# Sequence changes in a computed minibinder against a galectin

The target was a galectin from Euarchontoglires, and the sequence shown may be one domain of it.

Target sequence: MSEKFEITNMDMRAGTSLKLKGKIDDNCDGFVINLGQGTDKLGLHFNPRFKESTIVCNSRDGSQWGREQRENHLCFSPGSEVKLTMTFEGDKFKVKLPDGHELTFPNRLGHSHLSYLGVQGGFSISSFKFEE

Starting binder sequence, 93 residues: EPVEVRMSLSSEEARIVIERIKRLRRGGKYGPYFRSNFTVDIRPNADDGFEFIVSPKRRRRPRPVDLSKKIARLLVKFALLLLASNGYFFDDD

Here is the predicted structure of the unmutated complex.
Amino acid sequence: MSEKFEITNMDMRAGTSLKLKGKIDDNCDGFVINLGQGTDKLGLHFNPRFKESTIVCNSRDGSQWGREQRENHLCFSPGSEVKLTMTFEGDKFKVKLPDGHELTFPNRLGHSHLSYLGVQGGFSISSFKFEE
Amino acid sequence: EPVEVRMSLSSEEARIVIERIKRLRRGGKYGPYFRSNFTVDIRPNADDGFEFIVSPKRRRRPRPVDLSKKIARLLVKFALLLLASNGYFFDDD
């Protein structure tokens, strides 16, 4: 699945939040938001899967995926407009879902900053903002 | 290396985005700044759509890290204008 939207060579530091707004395609199986150092160095792979009613989070180092972390709290659906806030806290990532539920994911790769964002699948960004 | 934003758009989305780029380049408060500081490269892709690549113009001397963050914020604002092709348009402070 090729990326619809990418930012490279950014400098997202610990304490920075990324606010995303967008629309989920009407008939998609899911989407992916990746944060890290590149496609082969993902600190957070954030993958809502609608057929599984689950949000799957993982890390990637080279060709190797880490252990999946699964969240059964999925408060949005295909065809909806959603707001997501992703915060890099240094030791972990935090994702605030549209209903205010928060999930966390450890910074397994030890990134000191994030230089890459990629979006794949059925999510079309309409707003993007860094906040400190 | 400079911040880069890449977007994959359908032909219909690309038409809308090209018109918005033309409006920004023709005038308005930020038009001259965008023309002087950013490059937009548009390429066909394999899916009968287009790749849009927005980046700062290449400079003889690299810019300081703080300026790179300011350029990244402005590049994100420009990308938001391009993403309005999806029916959303937000004022960004």
């Amino acid at each position: 699945m090729s990326e619809k939207f990418e930012i490279t060579n950014m400098d997202m530091r610990a304490g920075t939040s990324l606010k995303l707004k967008g629309k989920i395609d009407d008939n998609c199986d899911g989407f992916v938001i990746n944060l890290g150092q590149g496609t082969d160095k993902l600190g957070l792979h954030f993958n809502p899967r609608f057929k599984e009613s689950t949000i799957v989070c993982n890390s990637r180092d080279g060709s190797q995926w880490g252990r999946e972390q699964r969240e059964n709290h999925l408060c949005f659906s295909p065809g909806s407009e959603v707001k997501l806030t992703m915060t890099f806290e240094g030791d972990k990532f935090k994702v605030k879902l549209p209903d205010g539920h928060e999930l966390t994911f450890p910074n397994r790769l030890g990134h000191s900053h994030l230089s890459y964002l990629g979006v794949q699948g059925g999510f079309s960004i309409s707003s993007f903002k860094f906040e400190e | 290396e400079p911040v880069e934003v890449r977007m994959s758009l359908s032909s219909e989305e690309a038409r809308i985005v090209i018109e918005r780029i033309k409006r920004l380049r023709r005038g308005g408060k930020y038009g001259p700044y965008f023309r002087s500081n950013f490059t937009v490269d548009i390429r066909p892709n394999a899916d009968d759509g287009f790749e849009f690549i927005v980046s700062p113009k290449r400079r003889r001397r690299p810019r300081p890290v703080d300026l790179s963050k300011k350029i990244a914020r402005l590049l994100v604002k420009f990308a938001l204008l391009l993403l309005a092709s999806n029916g959303y348009f937000f004022d960004d402070d």

Nothing here was tested at the bench; the structures and the effects on binding are all the output of a prediction model.

## S8T

The first candidate changed Ser8, in the binder's first strand, to threonine. In the starting design, which served as the parent, the Ser8 side chain hydrogen-bonded to the backbone of target Glu3, and its backbone paired with that of target Lys4.

The candidate was predicted to bind more tightly, and S8T was carried forward. Thr8 kept both hydrogen bonds, so the local contacts do not explain the gain. The modelled pose shifted, however: binder Lys69 formed a salt bridge with target Glu132, and binder Val76 reached target Phe5 and Ile7. The improvement may have come from that shift.

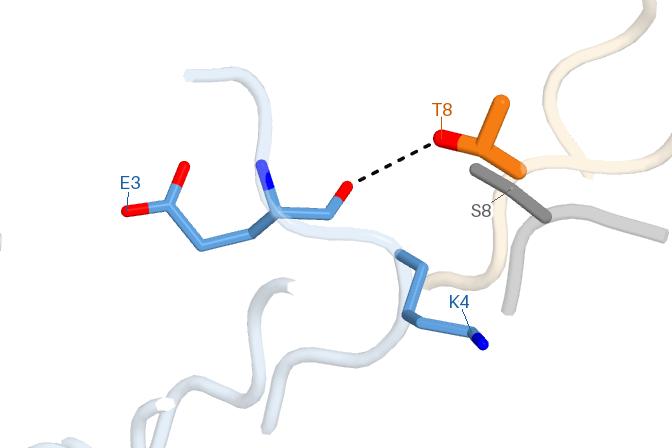
Close-up of S8T, with the old side chain in gray, the new one in orange, and target residues Glu3 and Lys4 in blue. Here and below, any dashes link polar atoms that lie close in one sampled model; the discussion ignores those that don't recur across predictions.

## V3I

Val3 lies in the loop leading into the binder's first strand. In the parent, now carrying Thr8, it made only marginal contact with target Ile7, Thr8, Asn9 and Met10. The change to isoleucine kept the side chain hydrophobic and made it slightly larger.

Predicted binding was unchanged, and the parent was kept. Ile3 sat more firmly against target Ile7, Asn9 and Met10. The added surface was small, which may be why it counted for little.

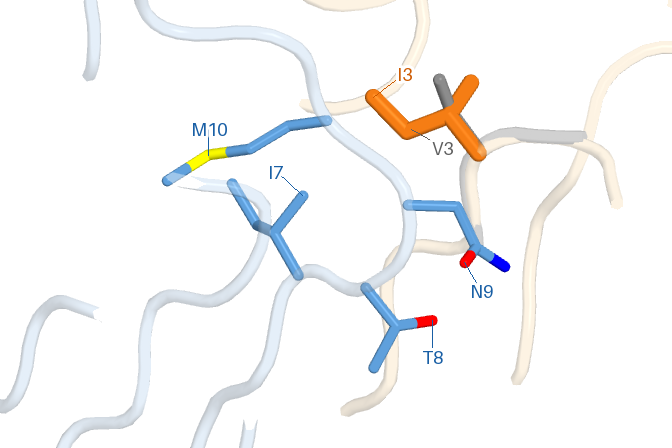
Close-up of V3I beside target residues Ile7, Thr8, Asn9 and Met10.

## K69R

Lys69 belongs to the binder's third helix. In the parent it contacted target Asp11 and Phe130 and formed a salt bridge with target Glu132. This change replaced it with arginine, which is larger but carries the same positive charge.

The candidate was predicted to bind more weakly, so Lys69 stayed. Arg69 preserved the salt bridge and lay against Glu132, but it no longer touched Asp11 or Phe130. Since the charge was retained, the larger side chain may simply have fitted less well.

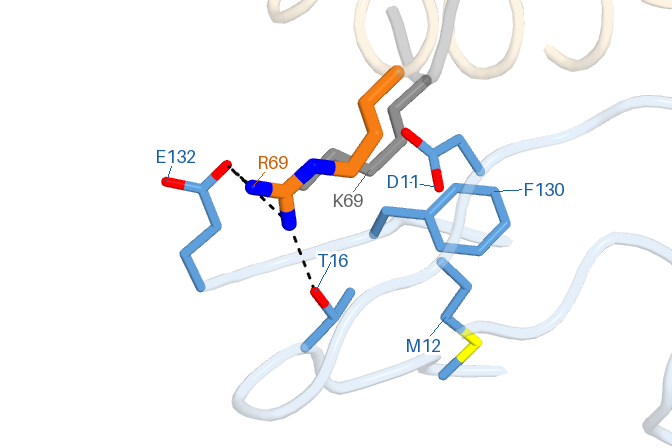
Close-up of K69R, with target residues Asp11, Met12, Thr16, Phe130 and Glu132.

## E1R

Glu1, at the start of the binder chain, made slight contact with target Asn9 in the parent. Changing it to arginine turned a negative side chain into a positive one.

The change was expected to hurt binding, and the parent was retained. Arg1 made the same slight contact with Asn9. Reversal of the charge is a possible cause, but the model showed no charged partner that would confirm it.

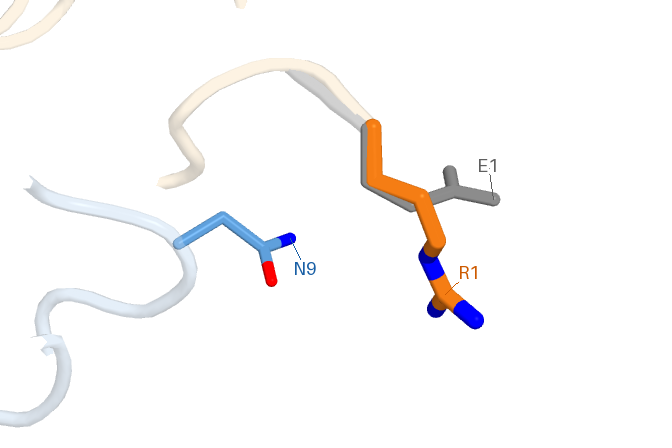
Close-up of E1R next to target residue Asn9.

## A72V and R73N

Two neighbors in the binder's third helix were changed together. In the parent, Ala72 only grazed target Phe130, while Arg73 lay against target Lys129.

Predicted binding was improved, and both changes entered the parent. Val72 now contacted target Ile7, Phe128 and Phe130. Asn73 touched Lys129 and Phe130, and its side chain hydrogen-bonded to the backbone of Phe130. Elsewhere, binder Val3 gained contact with target Asn9, and binder Val76 lost Ile7. Greater hydrophobic cover from valine and removal of a positive charge beside Lys129 may both have helped, but the pair was not separated.

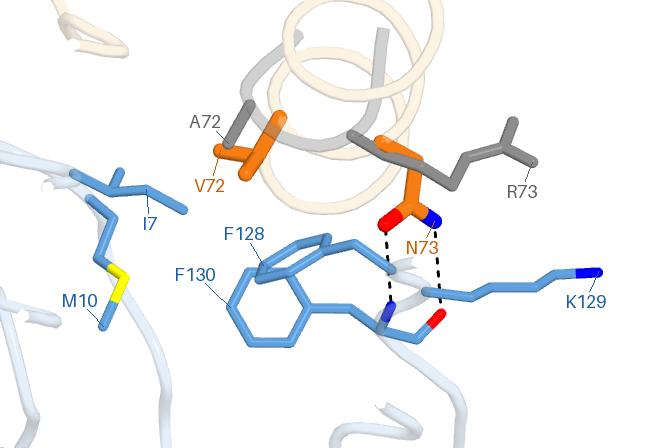
Close-up of A72V and R73N, with target residues Ile7, Met10, Phe128, Lys129 and Phe130.

## R6K

Arg6 sits in the binder's first strand. In the parent its backbone paired with that of target Glu6, and its side chain formed a salt bridge with the same residue. This candidate changed it to lysine, a different positive side chain.

Predicted binding held level, and Arg6 was kept. Lys6 maintained the backbone pairing and the salt bridge, and also packed against Glu6. Either positive side chain appears able to serve opposite this acidic residue.

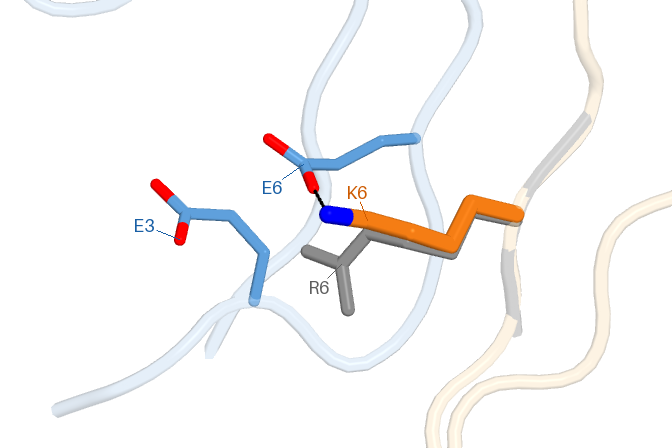
Close-up of R6K, with target residues Glu3 and Glu6.

## T8E and N73K

This candidate changed one residue in the first strand and one in the third helix. In the parent, the Thr8 side chain hydrogen-bonded to the backbone of target Glu3, and its backbone paired with target Lys4. Asn73 contacted target Lys129 and Phe130 and hydrogen-bonded to the backbone of Phe130.

The candidate was predicted to bind more weakly, and neither change was kept. Glu8 retained the pairing with Lys4, packed against that residue and hydrogen-bonded to target Ser2, but lost the bond to Glu3. Lys73 kept only a faint contact with Lys129. Binder Arg6 gained a hydrogen bond to the backbone of Glu3. Each change placed a charge near a target residue of like charge, Glu3 or Lys129, which may have been unfavorable; the two effects cannot be divided.

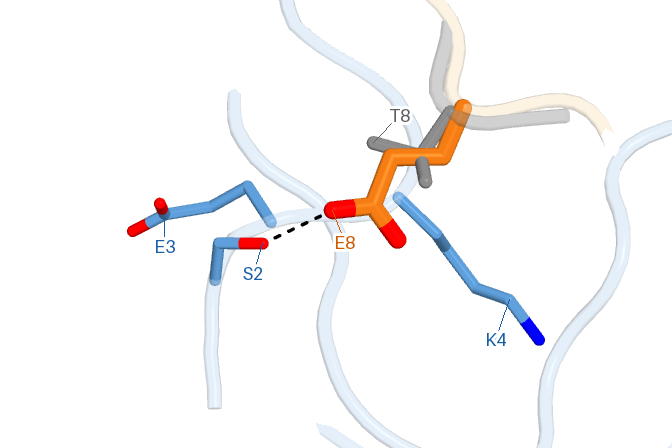
Close-up of T8E, with target residues Ser2, Glu3 and Lys4.

## R6Q and V76L

Here Arg6, with its backbone pairing and salt bridge to target Glu6, became glutamine, which is polar but uncharged. In the third helix, Val76, which contacted target Phe5 and Phe128 in the parent, became the larger leucine.

Predicted binding was greatly reduced, and the parent stood. Gln6 kept the backbone pairing but not the salt bridge. Leu76 touched more of the target, reaching Phe5, Ile7, Phe128 and Phe130, yet binder Val72 lost Phe128 and binder Leu80 lost Ser126. The bulk of leucine may have disturbed its neighbors, though how much of the loss belonged to glutamine is unknown.

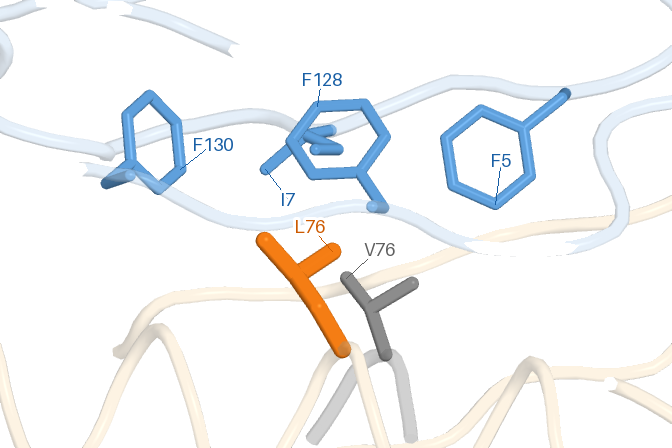
Close-up of V76L, with target residues Phe5, Ile7, Phe128 and Phe130.

## V3Y and M7I

Val3, in the leading loop, contacted target Asn9 and Met10 in the parent; it was changed to tyrosine, which is much larger and aromatic. Met7, in the first strand, contacted target Phe5 and was changed to isoleucine.

The pair was expected to hurt binding severely, and neither change was adopted. Tyr3 still touched Asn9 and Met10, and Ile7 of the binder still touched Phe5. The listed contacts therefore do not account for the loss, nor do they show which change caused it.

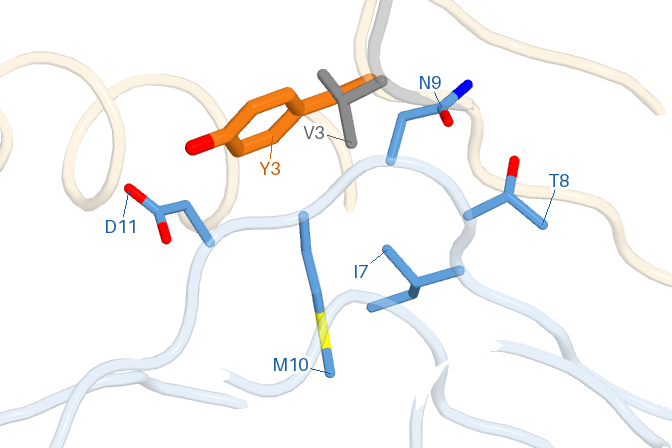
Close-up of V3Y, with target residues Ile7, Thr8, Asn9, Met10 and Asp11.

## E13S and K69Q

Glu13, in the binder's first helix, had no lasting contact with the target in the parent. Lys69, in the third helix, by then lay against target Phe130 alone. Serine replaced the first and glutamine the second, removing one negative and one positive charge.

Predicted binding was unchanged, and the parent remained in place. Ser13 hydrogen-bonded to target Glu3, and binder Ser10 also bonded to Glu3 through both backbone and side chain. Gln69 hydrogen-bonded to target Thr16 and Glu132 and packed against Glu132. Binder Val76 gained target Ile7, while Arg6 lost its salt bridge with Glu6. These gains and losses may have offset one another.

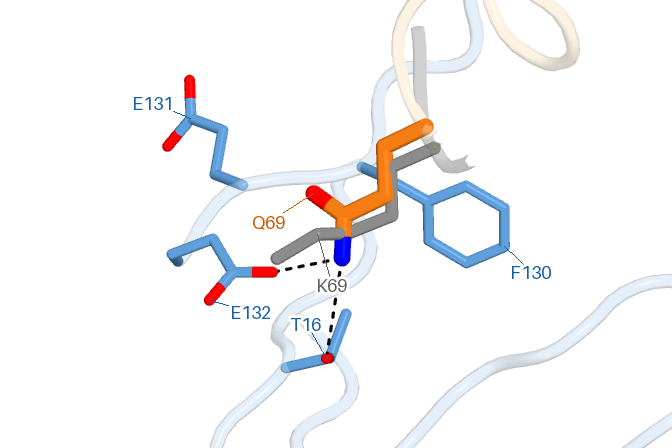
Close-up of K69Q, with target residues Thr16, Phe130, Glu131 and Glu132.

## R6K and N73Q

Arg6, bound to target Glu6 by backbone pairing and a salt bridge, was changed to lysine. Asn73, which touched target Lys129 and Phe130 and hydrogen-bonded to the backbone of Phe130, was changed to glutamine, a longer side chain with the same amide group.

The candidate was predicted to bind about as tightly as the parent, which was kept. Lys6 held both links to Glu6 and packed against it. Gln73 retained the earlier contacts and added target Phe128. Binder Val72 gained target Met10, and Leu80 lost Ser127. Both replacements preserved the chemical character of the originals, which may explain the small effect.

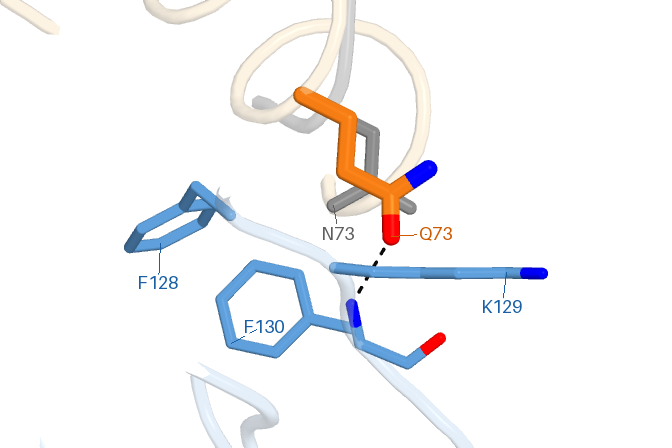
Close-up of N73Q from the paired candidate, with target residues Phe128, Lys129 and Phe130.

## V76A

Val76, in the third helix, contacted target Phe5 and Phe128 in the parent. Alanine shortened this hydrophobic side chain.

No real difference in predicted binding resulted, and Val76 stayed. Ala76 kept Phe128 but lost Phe5, which binder Leu80 now reached instead. The salt bridge between binder Arg6 and target Glu6 was also absent. Leu80 may have made up for the smaller side chain.

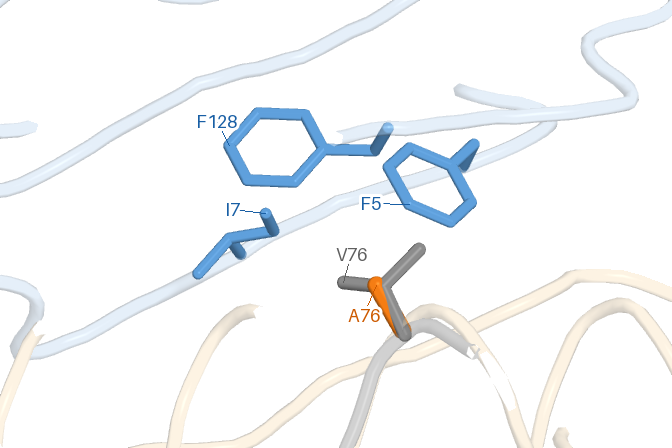
Close-up of V76A, with target residues Phe5, Ile7 and Phe128.

## N73Q

This candidate changed Asn73 to glutamine alone. The parent residue contacted target Lys129 and Phe130 and hydrogen-bonded to the backbone of Phe130.

Predicted binding was again unchanged, and Asn73 was retained. Gln73 reproduced all of these contacts, while binder Leu80 lost target Ser127. The shared amide group probably matters more here than the difference in length.

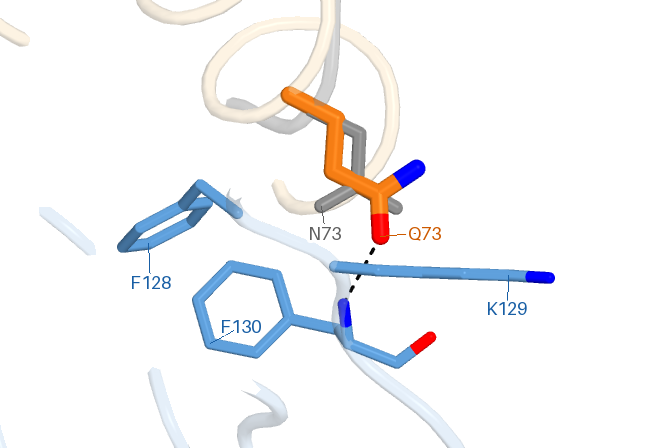
Close-up of N73Q as a single change, with target residues Phe128, Lys129 and Phe130.

## E4Y and L80F

Glu4, in the first strand, paired through its backbone with target Thr8. Leu80, in the third helix, contacted target Ile125, Ser126 and Ser127. They were changed to tyrosine and phenylalanine, both aromatic.

The candidate was predicted to bind more weakly, so the parent was kept. Tyr4 preserved the pairing and packed against Thr8; Phe80 kept its earlier contacts and added target Phe5. Binder Asn73 lost its packing against Phe130. The extra contacts brought no predicted benefit, perhaps because the larger rings fitted poorly, and the two changes were not tested apart.

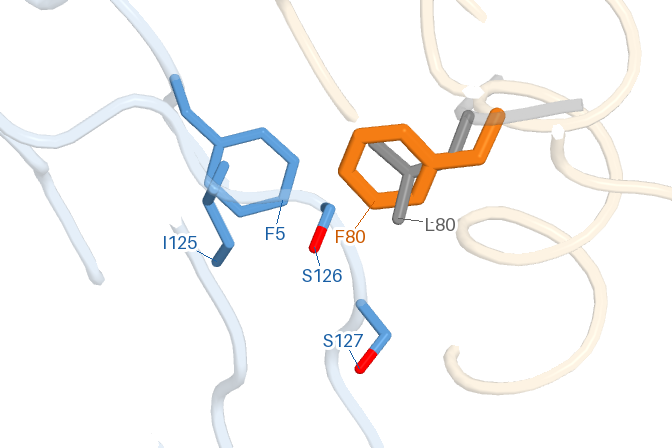
Close-up of L80F, with target residues Phe5, Ile125, Ser126 and Ser127.

## E13S

Glu13, in the first helix and without a lasting target contact in the parent, was changed to serine on its own.

Predicted binding stayed the same, and the change was not carried forward. Ser13 hydrogen-bonded to target Glu3, as did binder Ser10 through backbone and side chain, and binder Val76 gained Ile7. Against this, Arg6 lost its salt bridge with Glu6, and Asn73 lost its packing against Phe130. The new polar contacts may have been balanced by those losses.

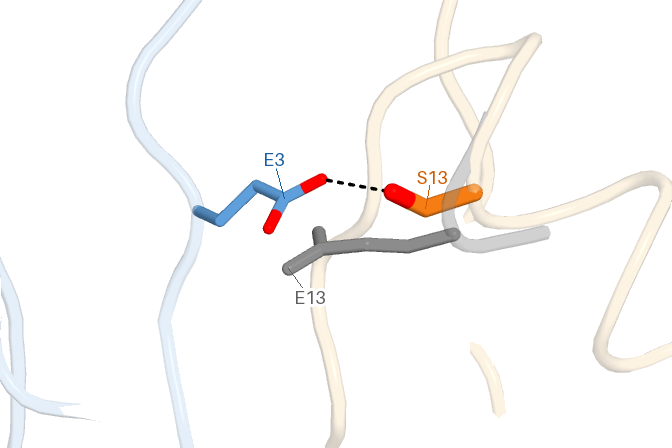
Close-up of E13S, with the old binder laid onto the new pose and target residue Glu3 shown.

## K69P

Lys69, in the third helix, lay against target Phe130 in the parent. Proline replaced its long, charged side chain with a compact, uncharged one.

The candidate was predicted to bind more tightly, and K69P joined the parent. Pro69 contacted target Asp11 rather than Phe130. One contact exchanged for another does not explain the gain, although a smaller side chain may suit this spot.

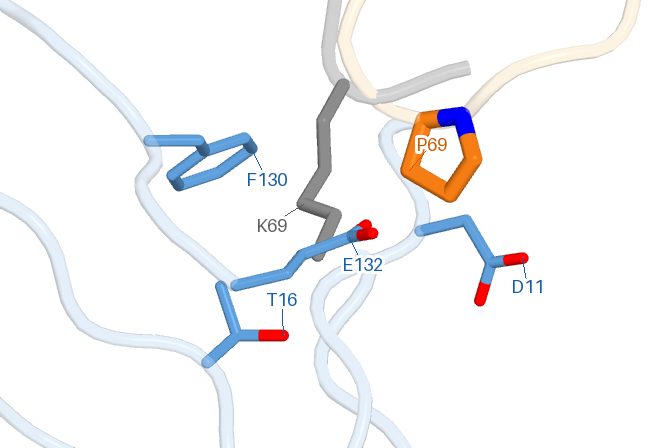
Close-up of K69P, with target residues Asp11, Thr16, Phe130 and Glu132.

## Overall best design

The best design was this last parent, which combined S8T, A72V, R73N and K69P. It was predicted to bind much more tightly than the starting design.

Final binder sequence: EPVEVRMTLSSEEARIVIERIKRLRRGGKYGPYFRSNFTVDIRPNADDGFEFIVSPKRRRRPRPVDLSPKIVNLLVKFALLLLASNGYFFDDD

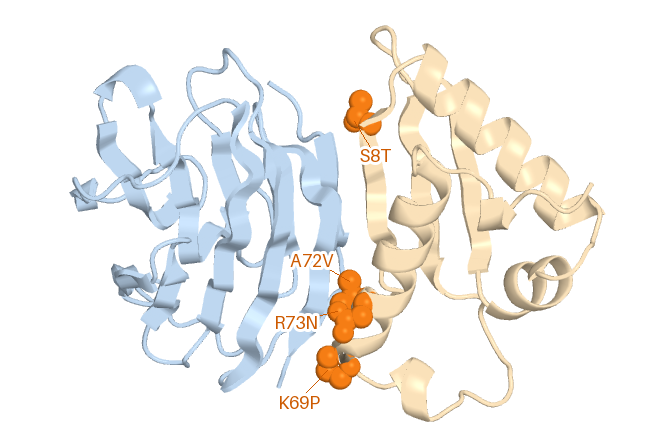
The whole final complex, with the target in pale blue, the binder in pale orange, and side chains that differ from the start as orange spheres.

## What this target wants from a binder

The predictions favored a binder that covered two target strands, Lys4 to Thr8 and Ile125 to Phe130. In the first strand, positions 4, 6 and 8 paired with the target through their backbones. Position 8 favored a small hydroxyl side chain, threonine over serine; glutamate fared worse, though only alongside N73K. Position 6 accepted arginine or lysine opposite Glu6. Glutamine there was tried only with V76L, and the salt bridge was lost in some candidates without predicted harm, so its value remains uncertain.

On the third helix, positions 72, 76 and 80 supplied hydrophobic cover. Valine at 72 appeared in an improved pair, valine or alanine served at 76, and leucine was kept at 80. Larger side chains at 76 and 80 appeared only in weaker pairs. Position 73 favored an amide, asparagine or glutamine, near Lys129 and the Phe130 backbone. Position 69 did not need a positive charge: proline was favored, glutamine was tolerated alongside E13S, and arginine was disfavored.

In the leading loop, position 3 accepted valine or isoleucine, while tyrosine appeared only in a much weaker pair. Arginine at position 1 was best avoided. Overall, the predictions advise against placing like charges beside Glu3 or Lys129, and against assuming that a larger side chain with more contacts will bind better.